The binder covers a surface of mixed character: helices bearing hydrophobic side chains, a loop with accessible backbone, and strands carrying aromatic and polar residues. This surface belongs to the uncharacterized 10.2 kDa protein in the GpA 5' region of Escherichia phage P2.

Target sequence: MSIRIEIGERYVVTSDSFQFILHEKKRAESGKNAGQEWLAVVGYYPKLSQLVSGLMHHDILTGSAKSFADLNVQVEQLSKRCSEAFGSYGR

Starting minibinder, 94 residues: GRSEGFRLAEAALRGEEADAEEFARFMRRRIRRARNVEEFRLALRVLSHALSAQNAHVQLARRGPGRAARLLERRLRRLVRQVRRYSRRAFALD

This is the structural model for those sequences.
Amino acid sequence: MSIRIEIGERYVVTSDSFQFILHEKKRAESGKNAGQEWLAVVGYYPKLSQLVSGLMHHDILTGSAKSFADLNVQVEQLSKRCSEAFGSYGR
Amino acid sequence: GRSEGFRLAEAALRGEEADAEEFARFMRRRIRRARNVEEFRLALRVLSHALSAQNAHVQLARRGPGRAARLLERRLRRLVRQVRRYSRRAFALD
């Protein structure tokens, strides 16, 4: 069974027969394909819970928070987006 | 001594599960003790890349030879370089 779940505007989750796949949306800024979007793989995870942890790691590592307070706001916002993306699923 | 982090990192990067788990525990302790976001992020970067490297080792063990395996090997080599690079930064500040 294949899935496609968008988490906010930045991330997409898909699956294959072995694992969940976390993607980040990328966009060409110039050249022949300017404005074109593609998915870059962030990681592969056997379980969805591991994907969520990897997502948190990636968002933190690519973000610009300069204090633990700002980091907490970032994590809360991402958690909300995950809840929205997964919370309407399967209930 | 002060080279414990480097020793654990090199052992983990060889792909044995027990060594990878020991290094992950070591890095989680550093994350818990981080005094600011930059220390936290650097330690998390080492841990995150090391976990990805171990996952790549596991995936390679499951796949036969071919294009997918070659791409995974290239990914693993990049991850190994990043763990070493960020470990040098993380442990040089000790």
């Amino acid at each position: 069974m294949s899935i496609r779940i968008e988490i906010g505007e930045r991330y997409v989750v898909t699956s294959d027969s072995f694992q969940f796949i976390l993607h980040e949306k990328k966009r060409a800024e110039s050249g022949k394909n300017a404005g074109q979007e593609w998915l870059a793989v962030v990681g592969y995870y056997p379980k969805l819970s591991q994907l969520v942890s990897g997502l948190m790691h990636h968002d933190i590592l690519t973000g610009s928070a300069k204090s633990f307070a700002d980091l907490n706001v970032q994590v809360e916002q991402l958690s909300k987006r995950c809840s929205e993306a997964f919370g309407s699923y399967g209930r | 001594g002060r080279s414990e982090g480097f020793r654990l990192a090199e052992a983990a990067l060889r792909g044995e599960e027990a060594d990878a788990e020991e290094f992950a525990r070591f890095m989680r302790r550093r994350i818990r003790r981080a005094r600011n976001v930059e220390e936290f992020r650097l330690a998390l970067r080492v841990l995150s890349h090391a976990l990805s490297a171990q996952n790549a080792h596991v995936q390679l063990a499951r796949r036969g030879p071919g294009r997918a395996a070659r791409l995974l090997e290239r990914r693993l080599r990049r991850l190994v370089r990043q763990v070493r690079r960020y470990s040098r930064r993380a442990f040089a500040l000790d």

Nothing here has been tested at the bench; all structures and effects on binding are computed. Each candidate adds mutations to the parent, the best binder so far, and is compared with it.

Problem: Binder S48, in helix 3, rests against target H57, which nearby binder L51 only grazes. Could you tell me whether S48M+L51Q improves affinity?

Solution: No, predicted affinity drops sharply. No reliable complex emerges, so contacts cannot explain the loss, and neither mutation can be blamed alone.

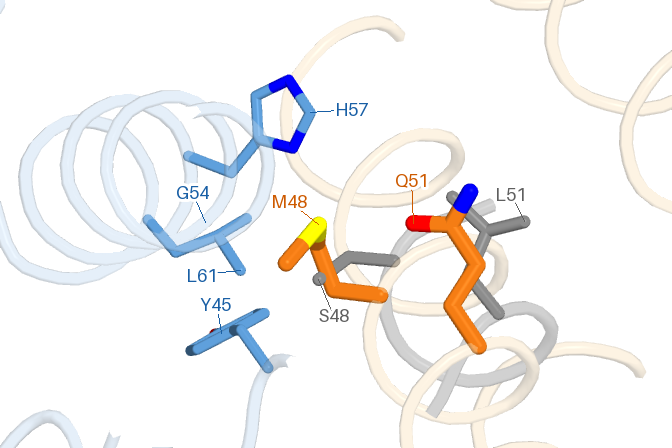
S48M+L51Q beside target Y45, G54, H57 and L61, with old side chains gray, new ones orange and target residues blue. Each close-up shows one of several predicted models, with close polar atoms joined by dashes; the text follows the consensus of the predictions, so the two can differ.

Problem: Binder R75, in helix 4, lightly brushes target strand residues V42 and G43. Does the binder bind better with R75H?

Solution: No, it is predicted to bind worse. Histidine is shorter and usually uncharged, but with the binder's placement uncertain, the cause is unclear.

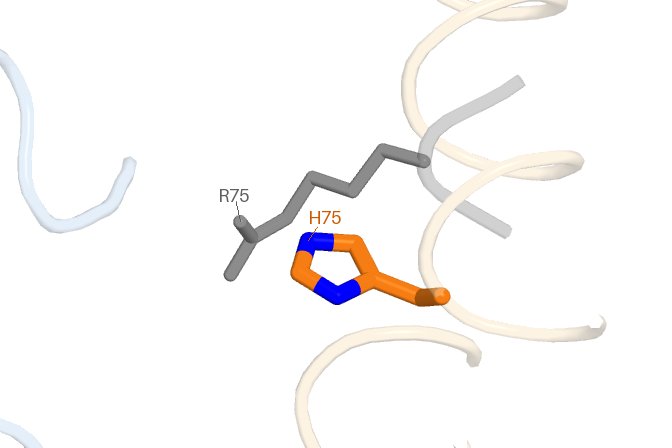
R75H, with the old binder overlaid on the new pose and no target residue near enough to draw.

Problem: Binder F40, in helix 3, nestles against I60, F68 and L71 of the target's helices. Does F40S bring about stronger binding than the parent's?

Solution: No, modelled binding weakens greatly, leaving no dependable arrangement. Small, polar serine probably cannot cover the hydrophobic patch as the phenyl ring does.

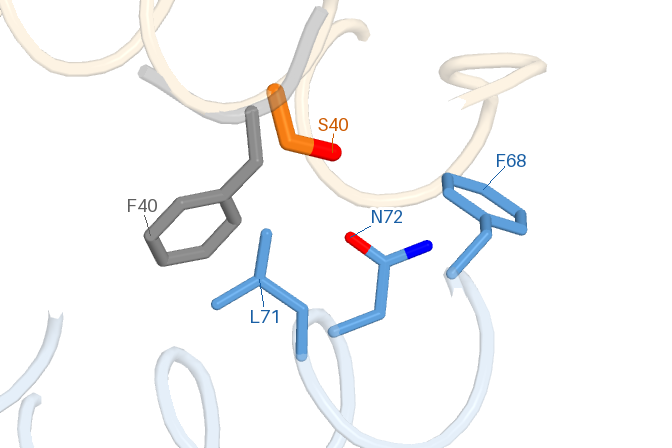
F40S near target F68, L71 and N72, with the old binder overlaid on the new pose.

Problem: Binder loop residue N36 skims target F68. Binder R41, in helix 3, hydrogen bonds to the backbone of target I60 and A65 and leans on L61. Does N36F+R41F compromise recognition of the target?

Solution: Yes, predicted recognition suffers badly, and the new contacts are uncertain. Phenylalanine cannot supply arginine's hydrogen bonds, a plausible cause, though N36F may also contribute.

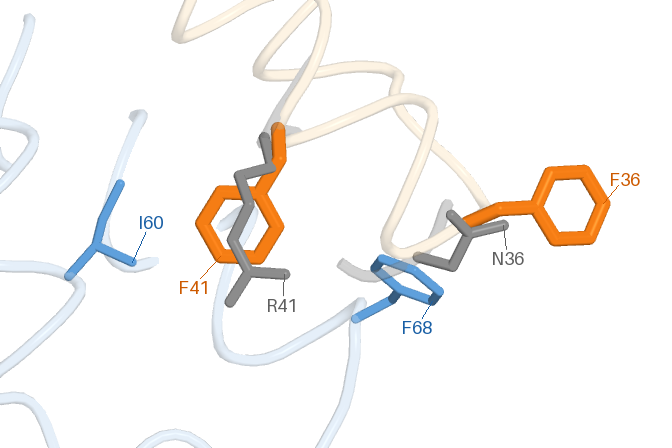
N36F+R41F near target I60 and F68, with the old binder overlaid on the new pose.

Problem: Binder Q59, late in helix 3, hydrogen bonds to target strand residue Q19. Determine whether the Q59M candidate retains, exceeds or falls short of the parent's binding.

Solution: It exceeds it in the prediction and becomes the parent. M59 lies against target Q19 and P46, suggesting that nonpolar contact is worth more here than the hydrogen bond.

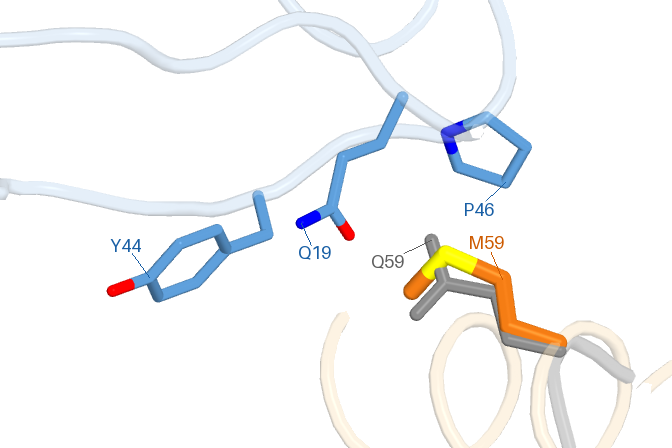
Q59M near target Q19, Y44 and P46, with the old binder overlaid on the new pose.

Problem: In this parent, binder R41 hydrogen bonds to the backbone of target I60, G63 and A65 and touches L61. Say what R41K does to the interaction.

Solution: It tightens the modelled interaction and is carried forward. K41 keeps the bonds to target I60 and G63 and lies along both I60 and L61. Lysine's compact charged tip may suit these backbone carbonyls while its carbon chain meets the hydrophobic side chains.

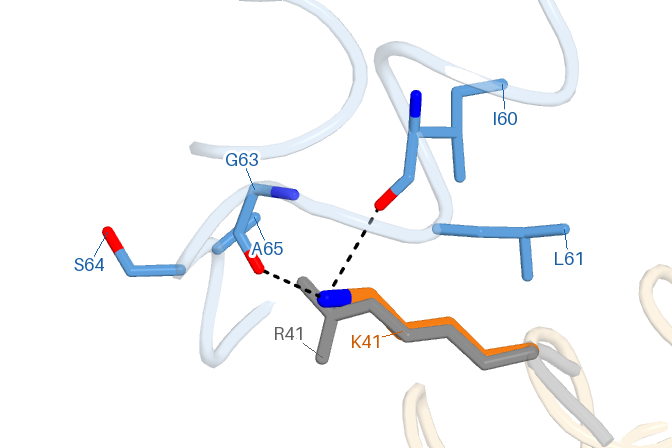
R41K beside target I60, L61, G63, S64 and A65.

Problem: Binder L51, in helix 3, makes only glancing contact with target H57. Would you tell me whether L51H improves affinity?

Solution: No, computed affinity drops. H51 still scarcely reaches target H57, while binder V37 loses contact with target F68. The local contacts offer no explanation.

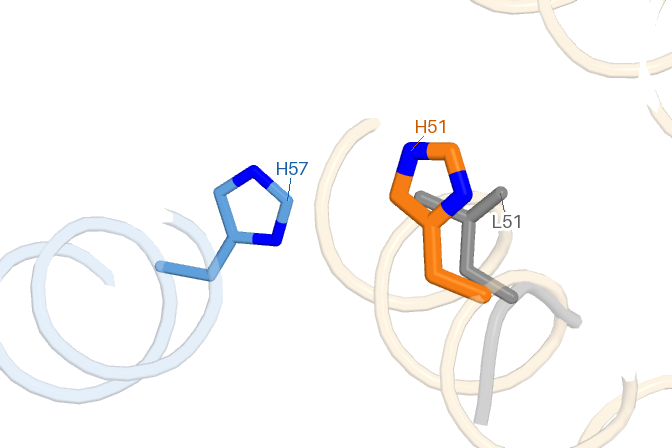
L51H beside target H57.

Problem: The parent keeps L51, just within reach of target H57. Does it bind better with L51E?

Solution: No, predicted binding is about the same, so leucine stays. E51 hardly engages target H57 either. Binder K41 and R45 gain hydrogen bonds to the backbone of target A65 and L61, respectively, and binder R63 gains a salt bridge with target D16, while binder N55 loses its bond to target Q50. Extra contacts need not mean a better design.

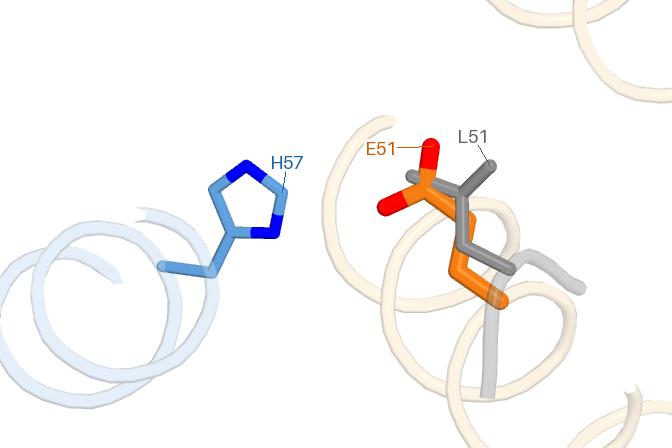
L51E beside target H57.

Problem: Binder L44, in helix 3, sits among target helix residues H57, I60 and L61. Does L44W yield stronger binding than the parent's?

Solution: No, binding is expected to weaken greatly, and the binder finds no convincing placement. Tryptophan's broad, rigid rings probably overfill a space that fits leucine.

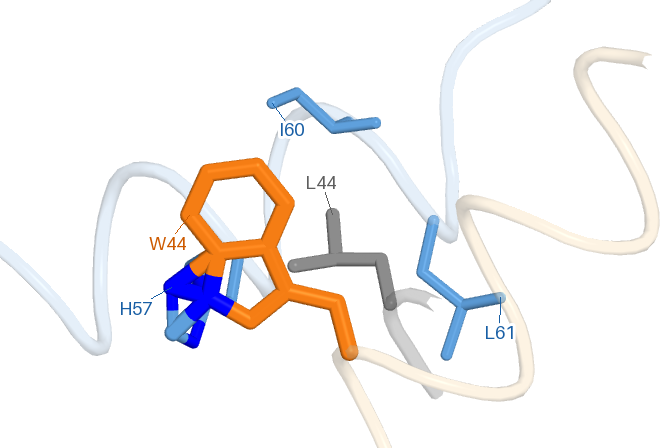
L44W beside target H57, I60 and L61.

Problem: Binder M59 now rests on target P46, and binder R75 on target Y44. Does M59L+R75H compromise recognition?

Solution: No, predicted recognition improves greatly, and both mutations enter the parent. L59 fits against target Q19, Y44, Y45 and P46, while H75 stays on target Y44. Elsewhere, binder V58 meets target P46, binder R45 bonds to the backbone of target L61, and binder R63 pairs with target D16. Branched leucine may fit this surface more closely. R75H alone fares worse in the starting binder, but neither mutation is isolated in this parent, so credit belongs to the pair.

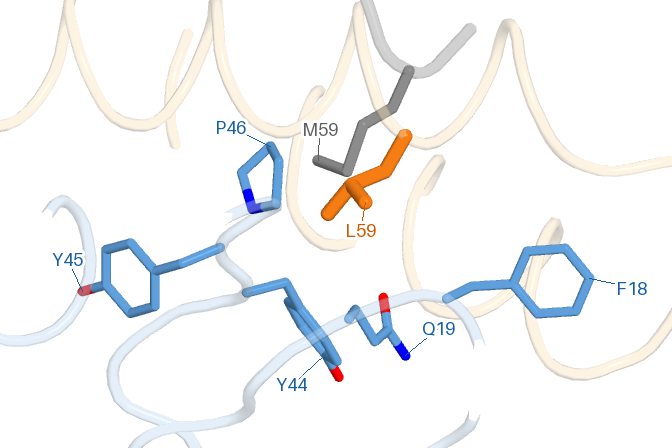
M59L beside target F18, Q19, Y44, Y45 and P46.

Problem: Binder S48 both touches and hydrogen bonds to target H57. Determine whether S48H retains, exceeds or falls short of the parent's binding.

Solution: It retains it in the model, and the parent stands. H48 keeps the hydrogen bond and also reaches target G54 and L61, while binder V37 loses contact with target L71. There seems to be room for a larger polar residue, without clear benefit.

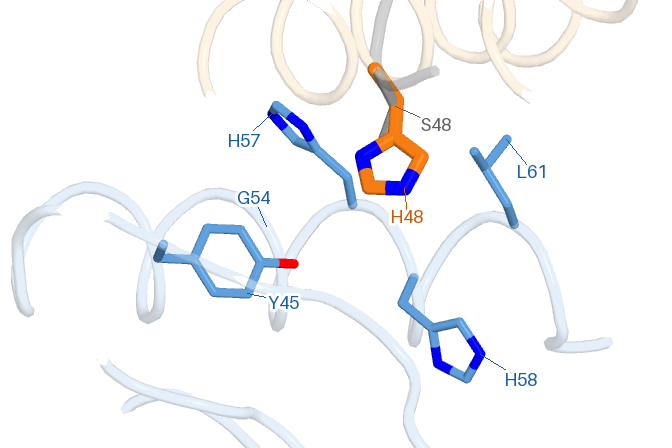
S48H beside target Y45, G54, H57, H58 and L61.

Problem: From its loop, binder N36 just brushes target F68. Say what N36D does to the interaction.

Solution: Nothing notable; the predicted interaction holds, and asparagine stays. D36 is equally peripheral, which may explain why a charge is tolerated. The salt bridge from binder R63 to target D16 disappears at little apparent cost.

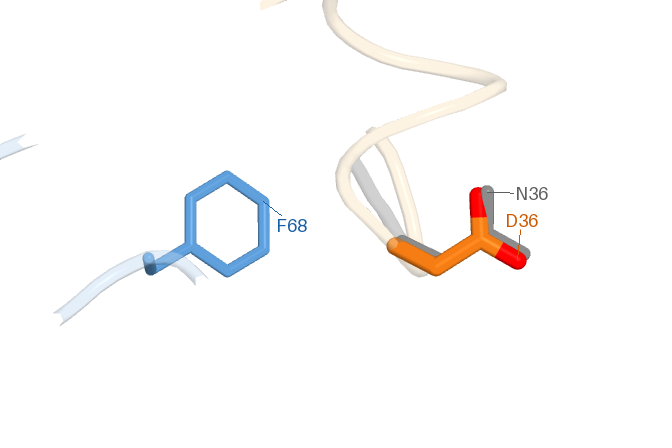
N36D beside target F68.

Problem: Binder F40 presses on target F68 and L71, while binder R62, at the end of helix 3, grazes target F18 and P46. Please tell me whether F40W+R62W improves affinity.

Solution: No, predicted affinity falls steeply, with no trustworthy complex to inspect. Either tryptophan could disturb the seating of helix 3; this candidate cannot separate them.

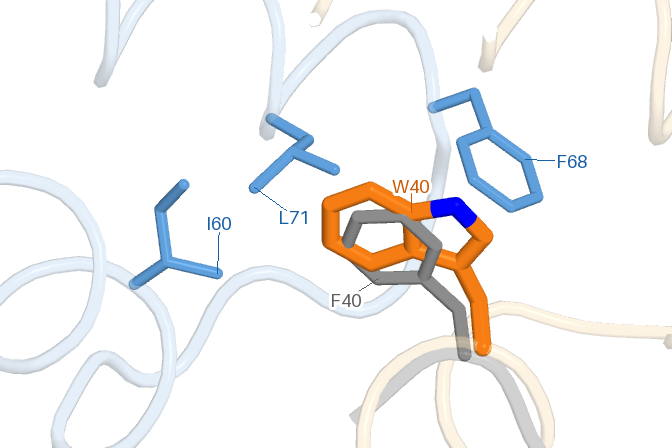
F40W beside target I60, F68 and L71.

Problem: Binder R62 remains at the fringe of target F18 and P46. Does the binder bind better with R62Y?

Solution: No, modelled binding is far worse, and the docking is unresolved. Arginine's charge or flexibility may matter, but its faint contacts do not explain so large a loss.

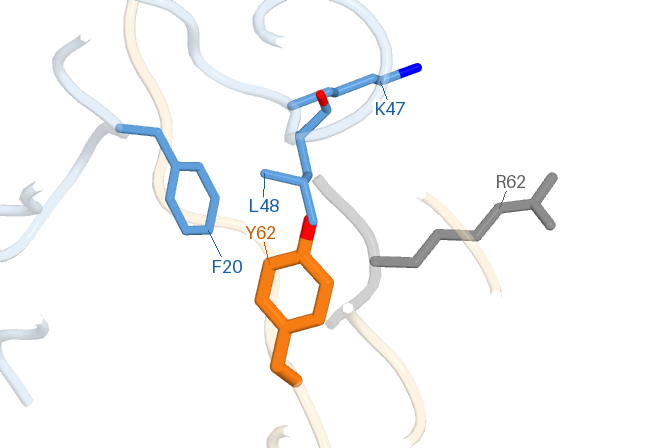
R62Y near target F20, K47 and L48, with the old binder overlaid on the new pose.

Problem: Binder N55, in helix 3, touches target P46 and hydrogen bonds to target Q50. Does N55Y bring about stronger binding?

Solution: No; computed binding matches the parent, which is kept. Y55 spreads over target Y45, P46 and Q50, and this wider contact perhaps offsets the lost hydrogen bond.

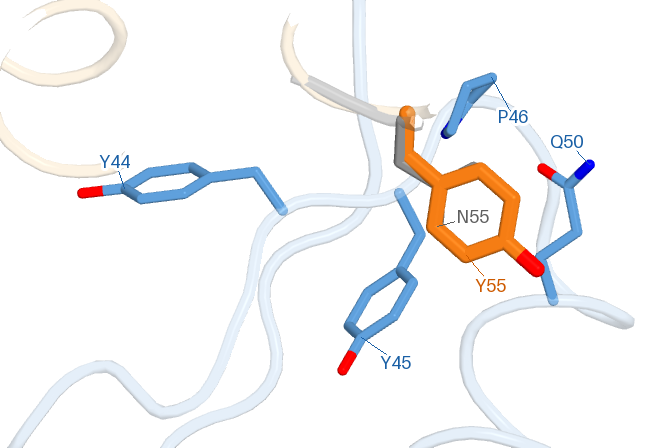
N55Y beside target Y44, Y45, P46 and Q50.

Problem: Binder F40 still lies against target F68 and L71. Does F40W alone compromise recognition?

Solution: Yes, predicted recognition is severely compromised, and no credible complex forms. F40W is thus damaging without R62W. Since serine also fares badly, this patch probably needs a hydrophobic side chain near phenylalanine's size.

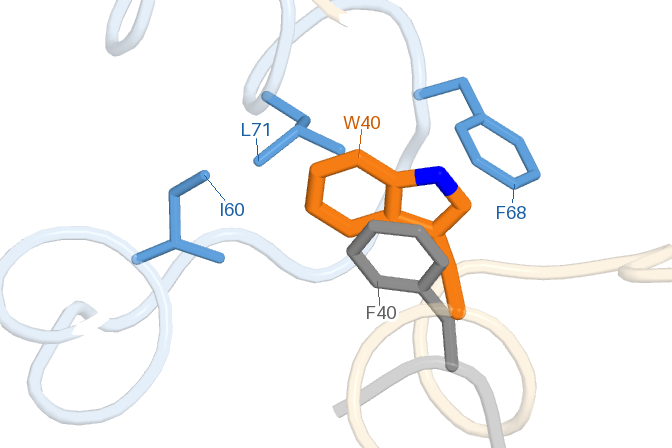
F40W beside target I60, F68 and L71.

The best design comes from the M59L+R75H candidate and carries R41K+Q59L+R75H relative to the start. It is predicted to bind far better than the starting binder, with a confidently modelled interface.

Final sequence: GRSEGFRLAEAALRGEEADAEEFARFMRRRIRRARNVEEFKLALRVLSHALSAQNAHVLLARRGPGRAARLLERHLRRLVRQVRRYSRRAFALD

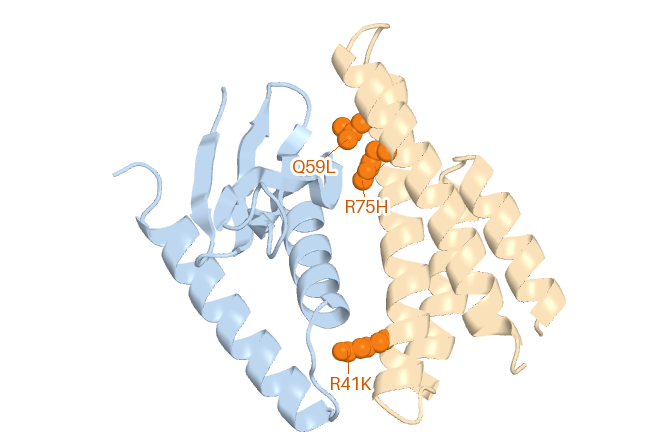
The final complex, with the target pale blue, the binder pale orange and side chains that differ from the start as orange spheres.

The predictions favor a binder that lays helix 3 across both the helical and strand surfaces of the target. On the helical side, binder V37, F40 and L44 cover target I60, L61, F68 and L71, and call for hydrophobic side chains of matching size. At binder position 41, lysine is preferred to arginine for bonding to the target's backbone. On the strand side, binder position 59 favors a nonpolar residue against target Q19 and P46, with the best result from leucine combined with binder H75, both touching target Y44.

Binder N36D, S48H, L51E and N55Y are each tolerated without predicted gain. The predictions advise against serine or tryptophan at binder position 40, tryptophan at 44, histidine at 51 and tyrosine at 62, and against the pairs S48M+L51Q and N36F+R41F.